# Reshaping a helical minibinder against a PPOX class oxidoreductase

The starting design is a 65-residue, three-helix minibinder that rests mainly its first and third helices on a PPOX class F420-dependent oxidoreductase from a Ktedonobacteraceae bacterium.

Target: MSTQASPFGPLLKENYASLTTFRKNGDAVPTPMWFAEGNGIIYIYTGATSGKVKRIRNSGRVMLAPCTSGGKVTGVVVEGKARIISDQQEIALAEAALAKKYGIQRRILYLFRSIAKTFGRGAGDSAYLAIEA

Starting design: MRRRARRRLRRIIRRAARIVRRVRREQRGGHYDYAELRREVRRRAAREGNPLLYKAALFLLQFFD

Here is the predicted structure of the unmutated complex.
Amino acid sequence: MSTQASPFGPLLKENYASLTTFRKNGDAVPTPMWFAEGNGIIYIYTGATSGKVKRIRNSGRVMLAPCTSGGKVTGVVVEGKARIISDQQEIALAEAALAKKYGIQRRILYLFRSIAKTFGRGAGDSAYLAIEA
Amino acid sequence: MRRRARRRLRRIIRRAARIVRRVRREQRGGHYDYAELRREVRRRAAREGNPLLYKAALFLLQFFD
Repeated sequence: MSTQASPFGPLLKENYASLTTFRKNGDAVPTPMWFAEGNGIIYIYTGATSGKVKRIRNSGRVMLAPCTSGGKVTGVVVEGKARIISDQQEIALAEAALAKKYGIQRRILYLFRSIAKTFGRGAGDSAYLAIEA
Repeated sequence: MRRRARRRLRRIIRRAARIVRRVRREQRGGHYDYAELRREVRRRAAREGNPLLYKAALFLLQFFD
């Protein structure tokens, strides 16, 4: 039972999640994120050179909570483990989940592709995160 | 036709990125406050009169953070 039995259950009903990642010194860094769920896994699309990806490379420990679009936490915090997705088929699953949740699939895909083309190699590189409880 | 639409979207994204980078630079030295950054990004994007610019800028704010 994916959504109802998931430790992320209440979160799955929400549009935004506050993703908290941690600096080496333990400082918590929350970022409001779009997210989607597939088979109990939370997927997030972000910049490969972002601070959150750097922090996750150091430690996969994360926290997720529902939030407003501005980042105000509105519900229960769930701990999780984050990893950067390298498998192409899993990337496709993450893309599909995000596109399904956030409206017209075509519009979301154009946004992701335009970011990649606008920034080119390096600064525009993207990453997908998979988060499990 | 599709080529023109893609160029227009890329221009919007570049402009949005410029807004985001500038706002983040101006907030340097303070602790991260996404709500304040979002409010400032909204203000600057609204001066352009392009709702797609605002949406792009908000997305890029979280994308690079």

The binder's first helix lies along the target helix bearing L111, I115 and F119. Its third helix reaches the target's W34 and Y45, while its second meets the target loop around S69. Every structure and effect on binding described here comes from computation, not experiment. Each step modifies the best design so far, called the parent.

## R6→F and L60→F

Binder R6 has no steady partner, and L60 touches the target's I115 and F119. What happens when both become phenylalanine?

The design ranks far higher and becomes the parent. The pose shifts, with F6 meeting target L111 and F60 lying against target F112, I115 and A116. Aromatic rings probably suit this greasy helix face, though the credit cannot be divided between them.

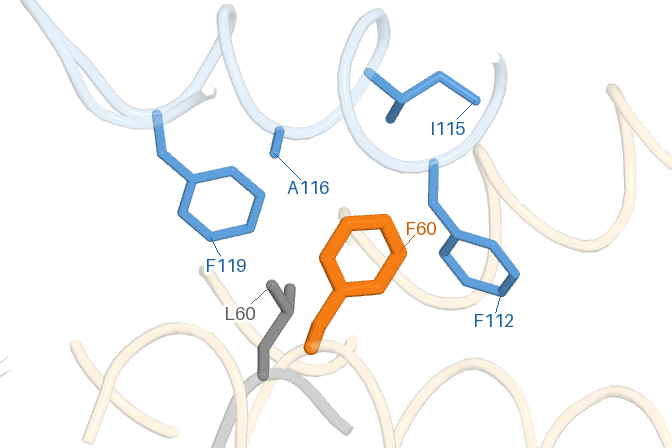
L60→F, with the old side chain gray, the new one orange, and target F112, I115, A116 and F119 blue. Throughout, dashed lines are the polar contacts of just the one model drawn; the text goes by what most predictions agree on, which may be fewer bonds.

## Q62→P, F63→I and D65→L

Binder Q62 touches target M33, F63 covers the target's Y45–G47 strand, and D65 hovers near target T31 and G51. How do proline, isoleucine and leucine fare in their places?

They come out ahead in the prediction and are kept. In a shifted pose, P62 meets target P32 and I63 stays on the strand. L65 rests on target T31, and its backbone hydrogen-bonds to target G51, K52 and R55. A better anchored tail may explain the gain.

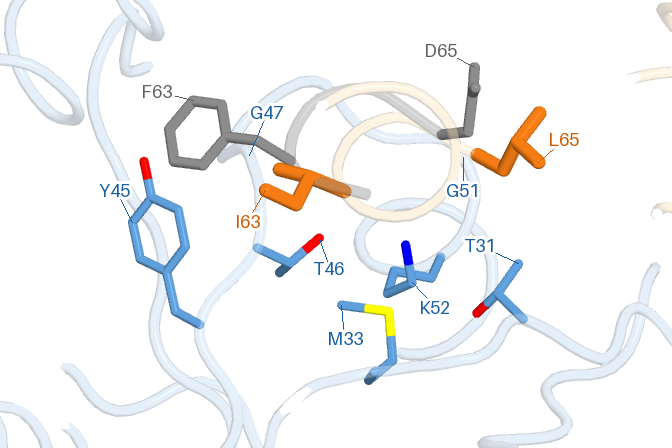
F63→I and D65→L beside target T31, Y45, G47, G51 and K52.

## I13→L, Y32→V and I63→W

Binder I13 contacts target I115, Y32 lies on target V29 and P30, and I63 on target Y45 and T46. Does anything change with leucine, valine and tryptophan?

The ranking hardly moves, so the parent stays. L13 adds target F112, V32 makes a backbone hydrogen bond with target A28, and W63 extends to target L109, A123 and S126. There seems to be room for a large ring, but extra contact brings no clear reward here.

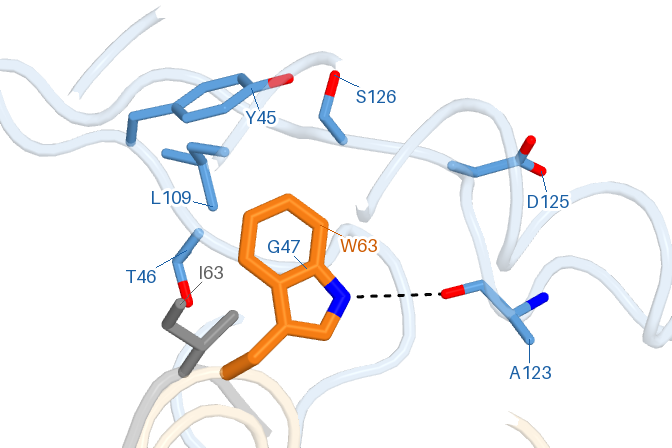
I63→W among target Y45, L109, A123 and S126.

## I13→V, P62→M and L65→Y

Binder I13 touches target I115, P62 touches target P32, and L65 ties the tail to target G51, K52 and R55. What follows from valine, methionine and tyrosine?

The result is a far poorer predicted binder. V13 adds target F112 and M62 finds target M33 and W34. Y65 lies on target V29 and T31 without the tail's backbone hydrogen bonds, and losing that anchor is a plausible cause.

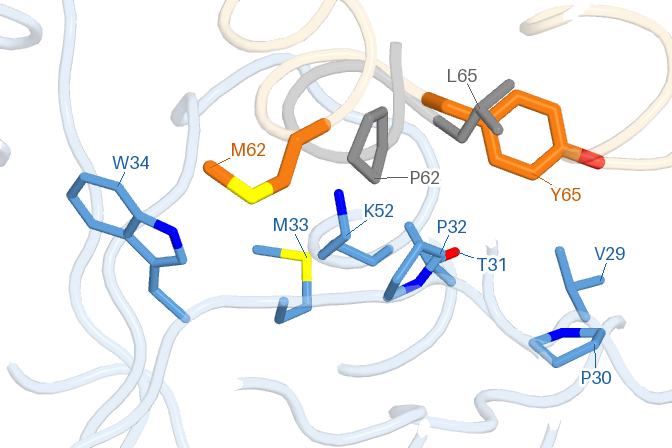
L65→Y and P62→M near target V29, T31, M33 and W34.

## L9→W, Y32→E and F64→Y

Binder L9 only grazes target L111, Y32 holds target V29 and P30, and F64 touches target G47. How do tryptophan, glutamate and tyrosine compare?

They fall far behind in the prediction. W9 reaches target L111 and Y64 adds target A116 and F119, but E32 has no lasting contact. The cost could come from that lost loop contact, or from putting bulk and a hydroxyl against the hydrophobic helix.

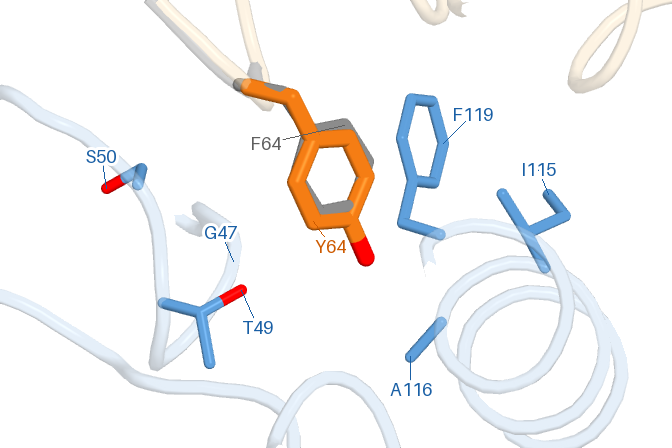
F64→Y with target G47, A116 and F119.

## R38→A, P62→Q and F64→L

Binder R38 leans on target G70, P62 on target P32, and F64 on target G47. What if they become alanine, the original glutamine, and leucine?

This combination is predicted to be advantageous and becomes the parent. The binder resettles, leaving A38 just brushing target G70. Q62 contacts target M33 and W34 and hydrogen-bonds to the latter's backbone, while L64 meets target F119. The new polar bond and the hydrophobic pairing may both contribute.

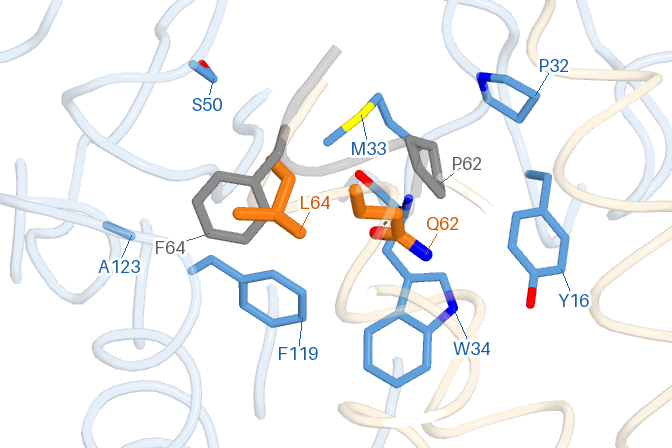
P62→Q and F64→L beside target M33, W34 and F119.

## F6→Y and L9→Y

Binder F6 sits against the target's R107, I108 and L111, and L9 also touches I108. Does tyrosine suit these two positions?

The pair ranks far lower. Y6 ends up at target I115, and Y9 only skims target L111 and F112. The added hydroxyls, or the bulk at position 9, probably dislodge the first helix from its nonpolar seat.

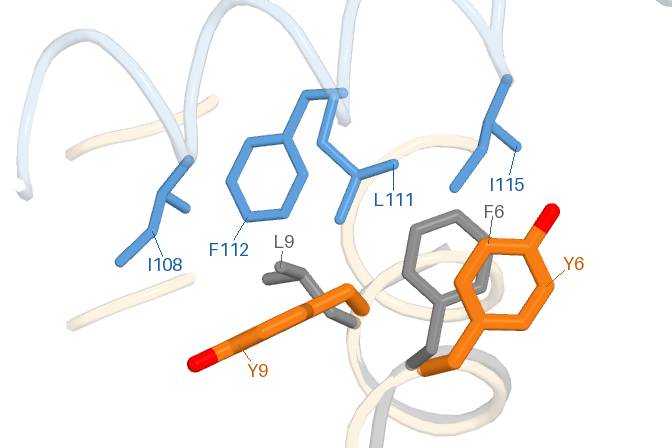
F6→Y and L9→Y near target I108, L111, F112 and I115, with the old binder laid onto the new pose.

## A38→L, Q62→I and I63→Q

Binder A38 brushes target G70, Q62 bonds to the backbone of target W34, and I63 rests on target Y45. Where do leucine, isoleucine and glutamine take the design?

The substitutions are predicted to be very damaging. L38 reaches target P32, while neighbouring binder Y34 loses its hydrogen bond to target S69. I62 cannot make glutamine's side-chain bond, and Q63 sets a polar amide against target Y45. Any of these could be responsible.

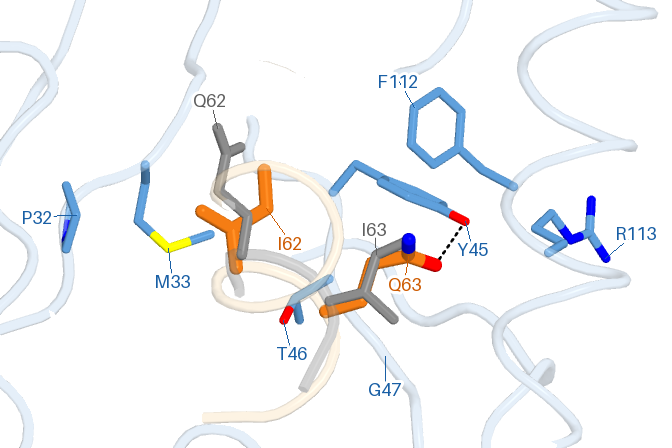
Q62→I and I63→Q with target M33, Y45, T46 and G47.

## I13→A, Q62→M and I63→F

Binder I13 nestles among target L111, F112 and I115, Q62 meets target M33 and W34, and I63 meets target Y45. What do alanine, methionine and phenylalanine do?

They are predicted to be tolerated, and the parent is unchanged. A13 keeps only target F112, whereas M62 adds target Y16 and P32, and F63 spreads to target A116, G124 and S126. Gains on the third helix may offset losses on the first.

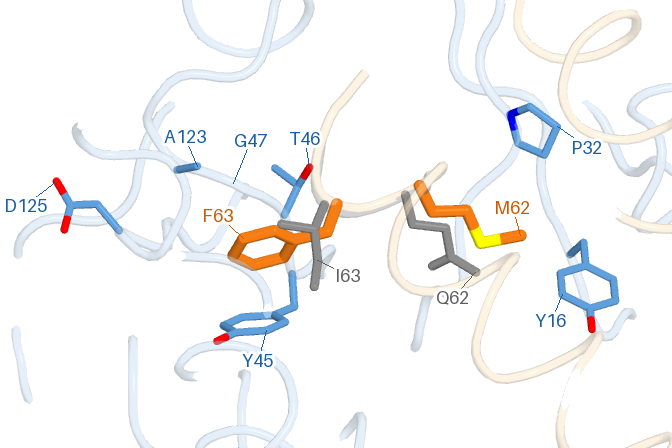
I63→F and Q62→M beside target Y16, P32, Y45 and G47.

## H31→D and A35→E

Binder H31 hydrogen-bonds to target R23, and A35 lies just within reach of target G70. How does the design respond to acidic residues at both?

It ranks better, and both are carried forward. D31 forms a salt bridge with target R23, E35 touches target G71, and binder K55 gains contact with target W34. Charge pairing is the likeliest explanation, although D31 is not tested alone.

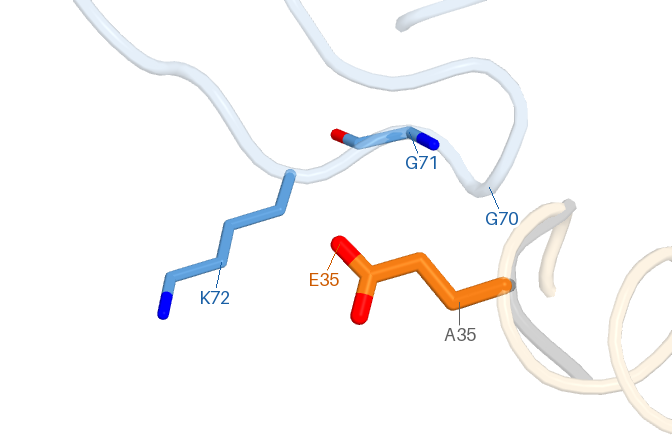
A35→E next to target G70, G71 and K72.

## G30→K, Y34→F and I63→W

Binder G30 has no steady contact, Y34 hydrogen-bonds to the backbone of target S69, and I63 touches target Y45. What comes of lysine, phenylalanine and tryptophan?

This version comes out behind in the prediction. K30 finds no partner and F34 lacks the bond to target S69, though W63 reaches target R113, A123 and S126. Since W63 appeared earlier in a tolerated set, the missing hydroxyl or the lost glycine seems more suspect.

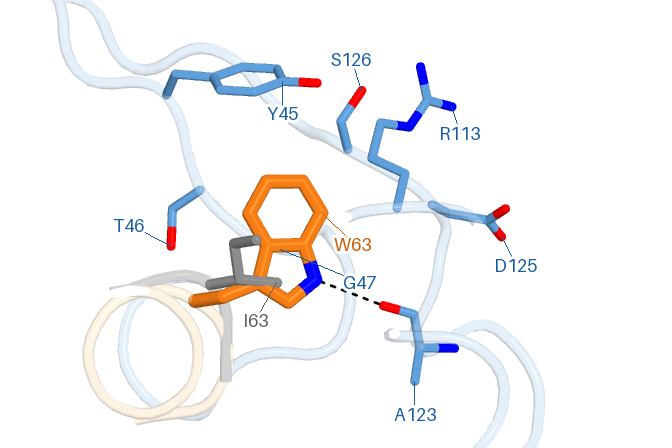
I63→W amid target Y45, R113, A123 and S126.

## I13→L and I63→W

Binder I13 contacts target L111, F112 and I115, and I63 contacts target Y45. How do leucine and tryptophan fare with no other substitution?

They rank about level with the parent, which is retained. L13 keeps the same partners, and W63 adds contacts including target F112, R113 and S126. Binder F6 loses target I108 and binder Y54 its bond to target S69, so gains and losses may cancel.

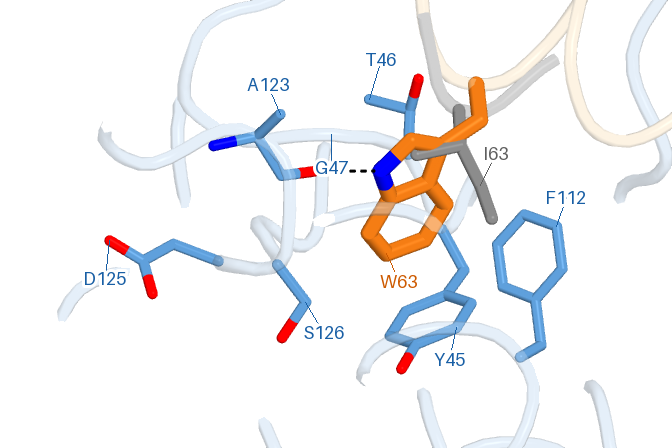
I63→W with target Y45, F112, A123 and S126.

## I13→L and G30→K

Binder I13 lies on the target's L111, F112 and I115, while G30 sits unpartnered in a loop. What if leucine at 13 comes with lysine at 30?

The design ranks lower. L13 preserves its contacts and K30 makes none that last, so direct contacts do not explain the drop. Both designs carrying K30 fall behind, hinting that the loop needs glycine's backbone freedom.

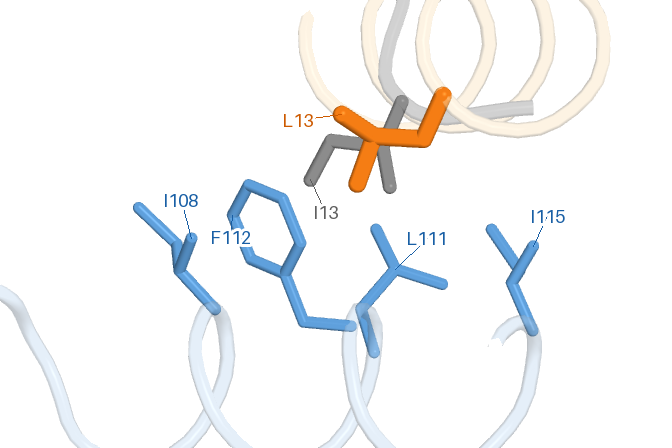
I13→L against target L111, F112 and I115.

## Y34→F and F59→M

Binder Y34 holds the target's S69–G71 loop, and F59 is surrounded by target W34, Y45, I104, L109 and F112. What is the effect of phenylalanine at 34 and methionine at 59?

Together they give a poorer predicted binder. F34 leaves the loop and touches only target T31 and P32, while M59 retains just target Y45 and F112. The lost hydrogen bond and a less well filled pocket may each matter.

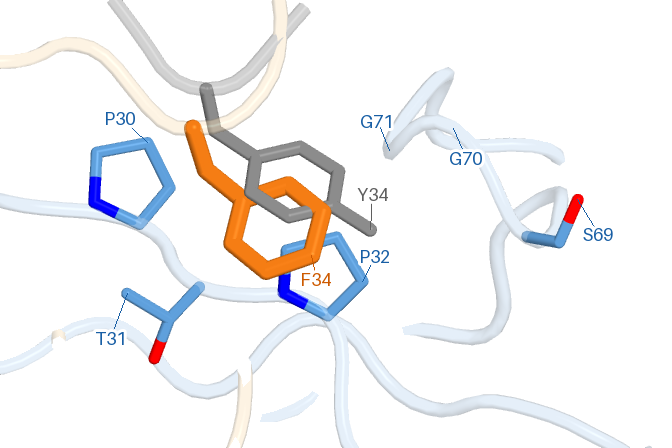
Y34→F near target T31, P32, S69 and G70.

## F6→E and I63→W

Binder F6 covers target R107, I108 and L111, and I63 sits on target Y45. How does glutamate at 6 combine with tryptophan at 63?

The change is predicted to be damaging. E6 only grazes target L111 and forms no salt bridge with target R107, while W63 again reaches target A123 and S126. As W63 is tolerated in some other combinations, removing the ring at position 6 is the probable cause.

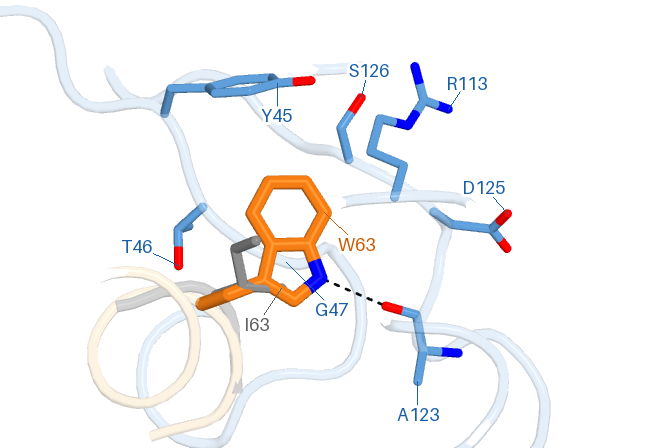
I63→W beside target Y45, G47, R113 and S126.

## R10→L, A56→V and L64→E

Binder R10, A56 and L64 touch the target's L111, F112 and F119, respectively. What happens with leucine, valine and glutamate?

The design ranks far worse. The pose shifts: V56 stays on target F112, but L10 and E64 make only faint contact, and binder F6 loses its patch. A charge at a hydrophobic contact, or crowding at position 56, could be pushing the binder out of place.

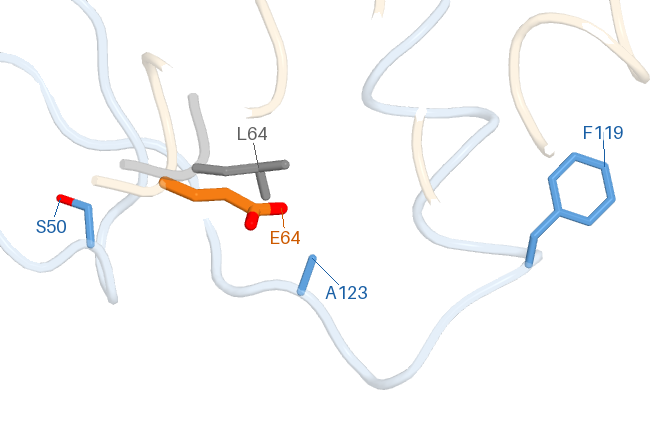
L64→E with target S50, F119 and A123.

## K55→V, A56→F and L58→M

Binder K55 lies against target W34, A56 against target F112, and L58 against target S69. How do valine, phenylalanine and methionine perform?

They rank lower, and the parent stands. V55 loses target W34, F56 gains no new partner, and M58 only skims the target's S69 loop. Binder Y34 also loses its hydrogen bond there, suggesting that this side of the interface loosens.

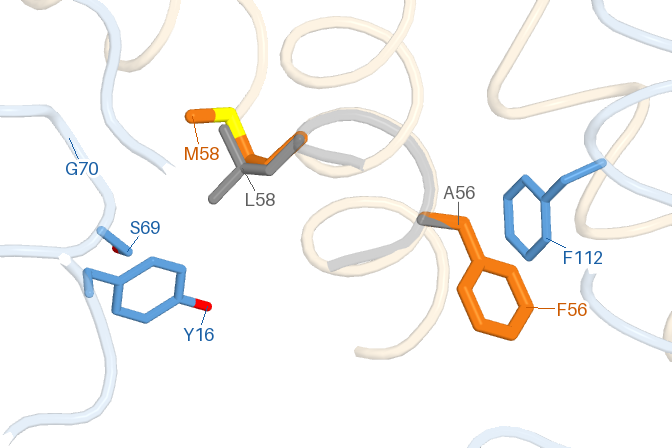
L58→M and A56→F near target Y16, S69, G70 and F112.

## The resulting design

The best design is the one produced by H31→D and A35→E, which also carries R6→F, R38→A, L60→F, F63→I, F64→L and D65→L. It ranks far above the start, and its interface is predicted with confidence.

Final design: MRRRAFRRLRRIIRRAARIVRRVRREQRGGDYDYEELAREVRRRAAREGNPLLYKAALFFLQILL

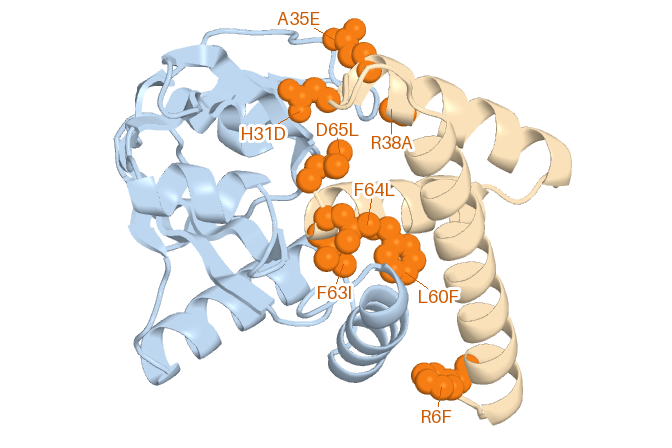
The whole final complex, with the target pale blue, the binder pale orange, and side chains that differ from the start as orange spheres.

## What this target wants

The predictions favor hydrophobic side chains along the target surface from I108 to F119: phenylalanine at binder positions 6, 59 and 60, and aliphatic residues at 13 and 64. Binder position 63 accepts isoleucine, phenylalanine or tryptophan beside target Y45, with no clear reward for size.

Around that core, they favor specific polar contacts: binder D31 with target R23, binder Y34 with the backbone of target S69, binder Q62 with the backbone of target W34, and the backbone of binder L65 with target G51 and K52. Methionine can also serve at 62.

Since substitutions are always tried in groups, the cautions are inferences. The predictions lean against tyrosine or glutamate at binder position 6, large aromatics at 9, lysine at 30, removing the hydroxyl at 34, enlarging A56, polar side chains at 63 or 64, and tyrosine at 65.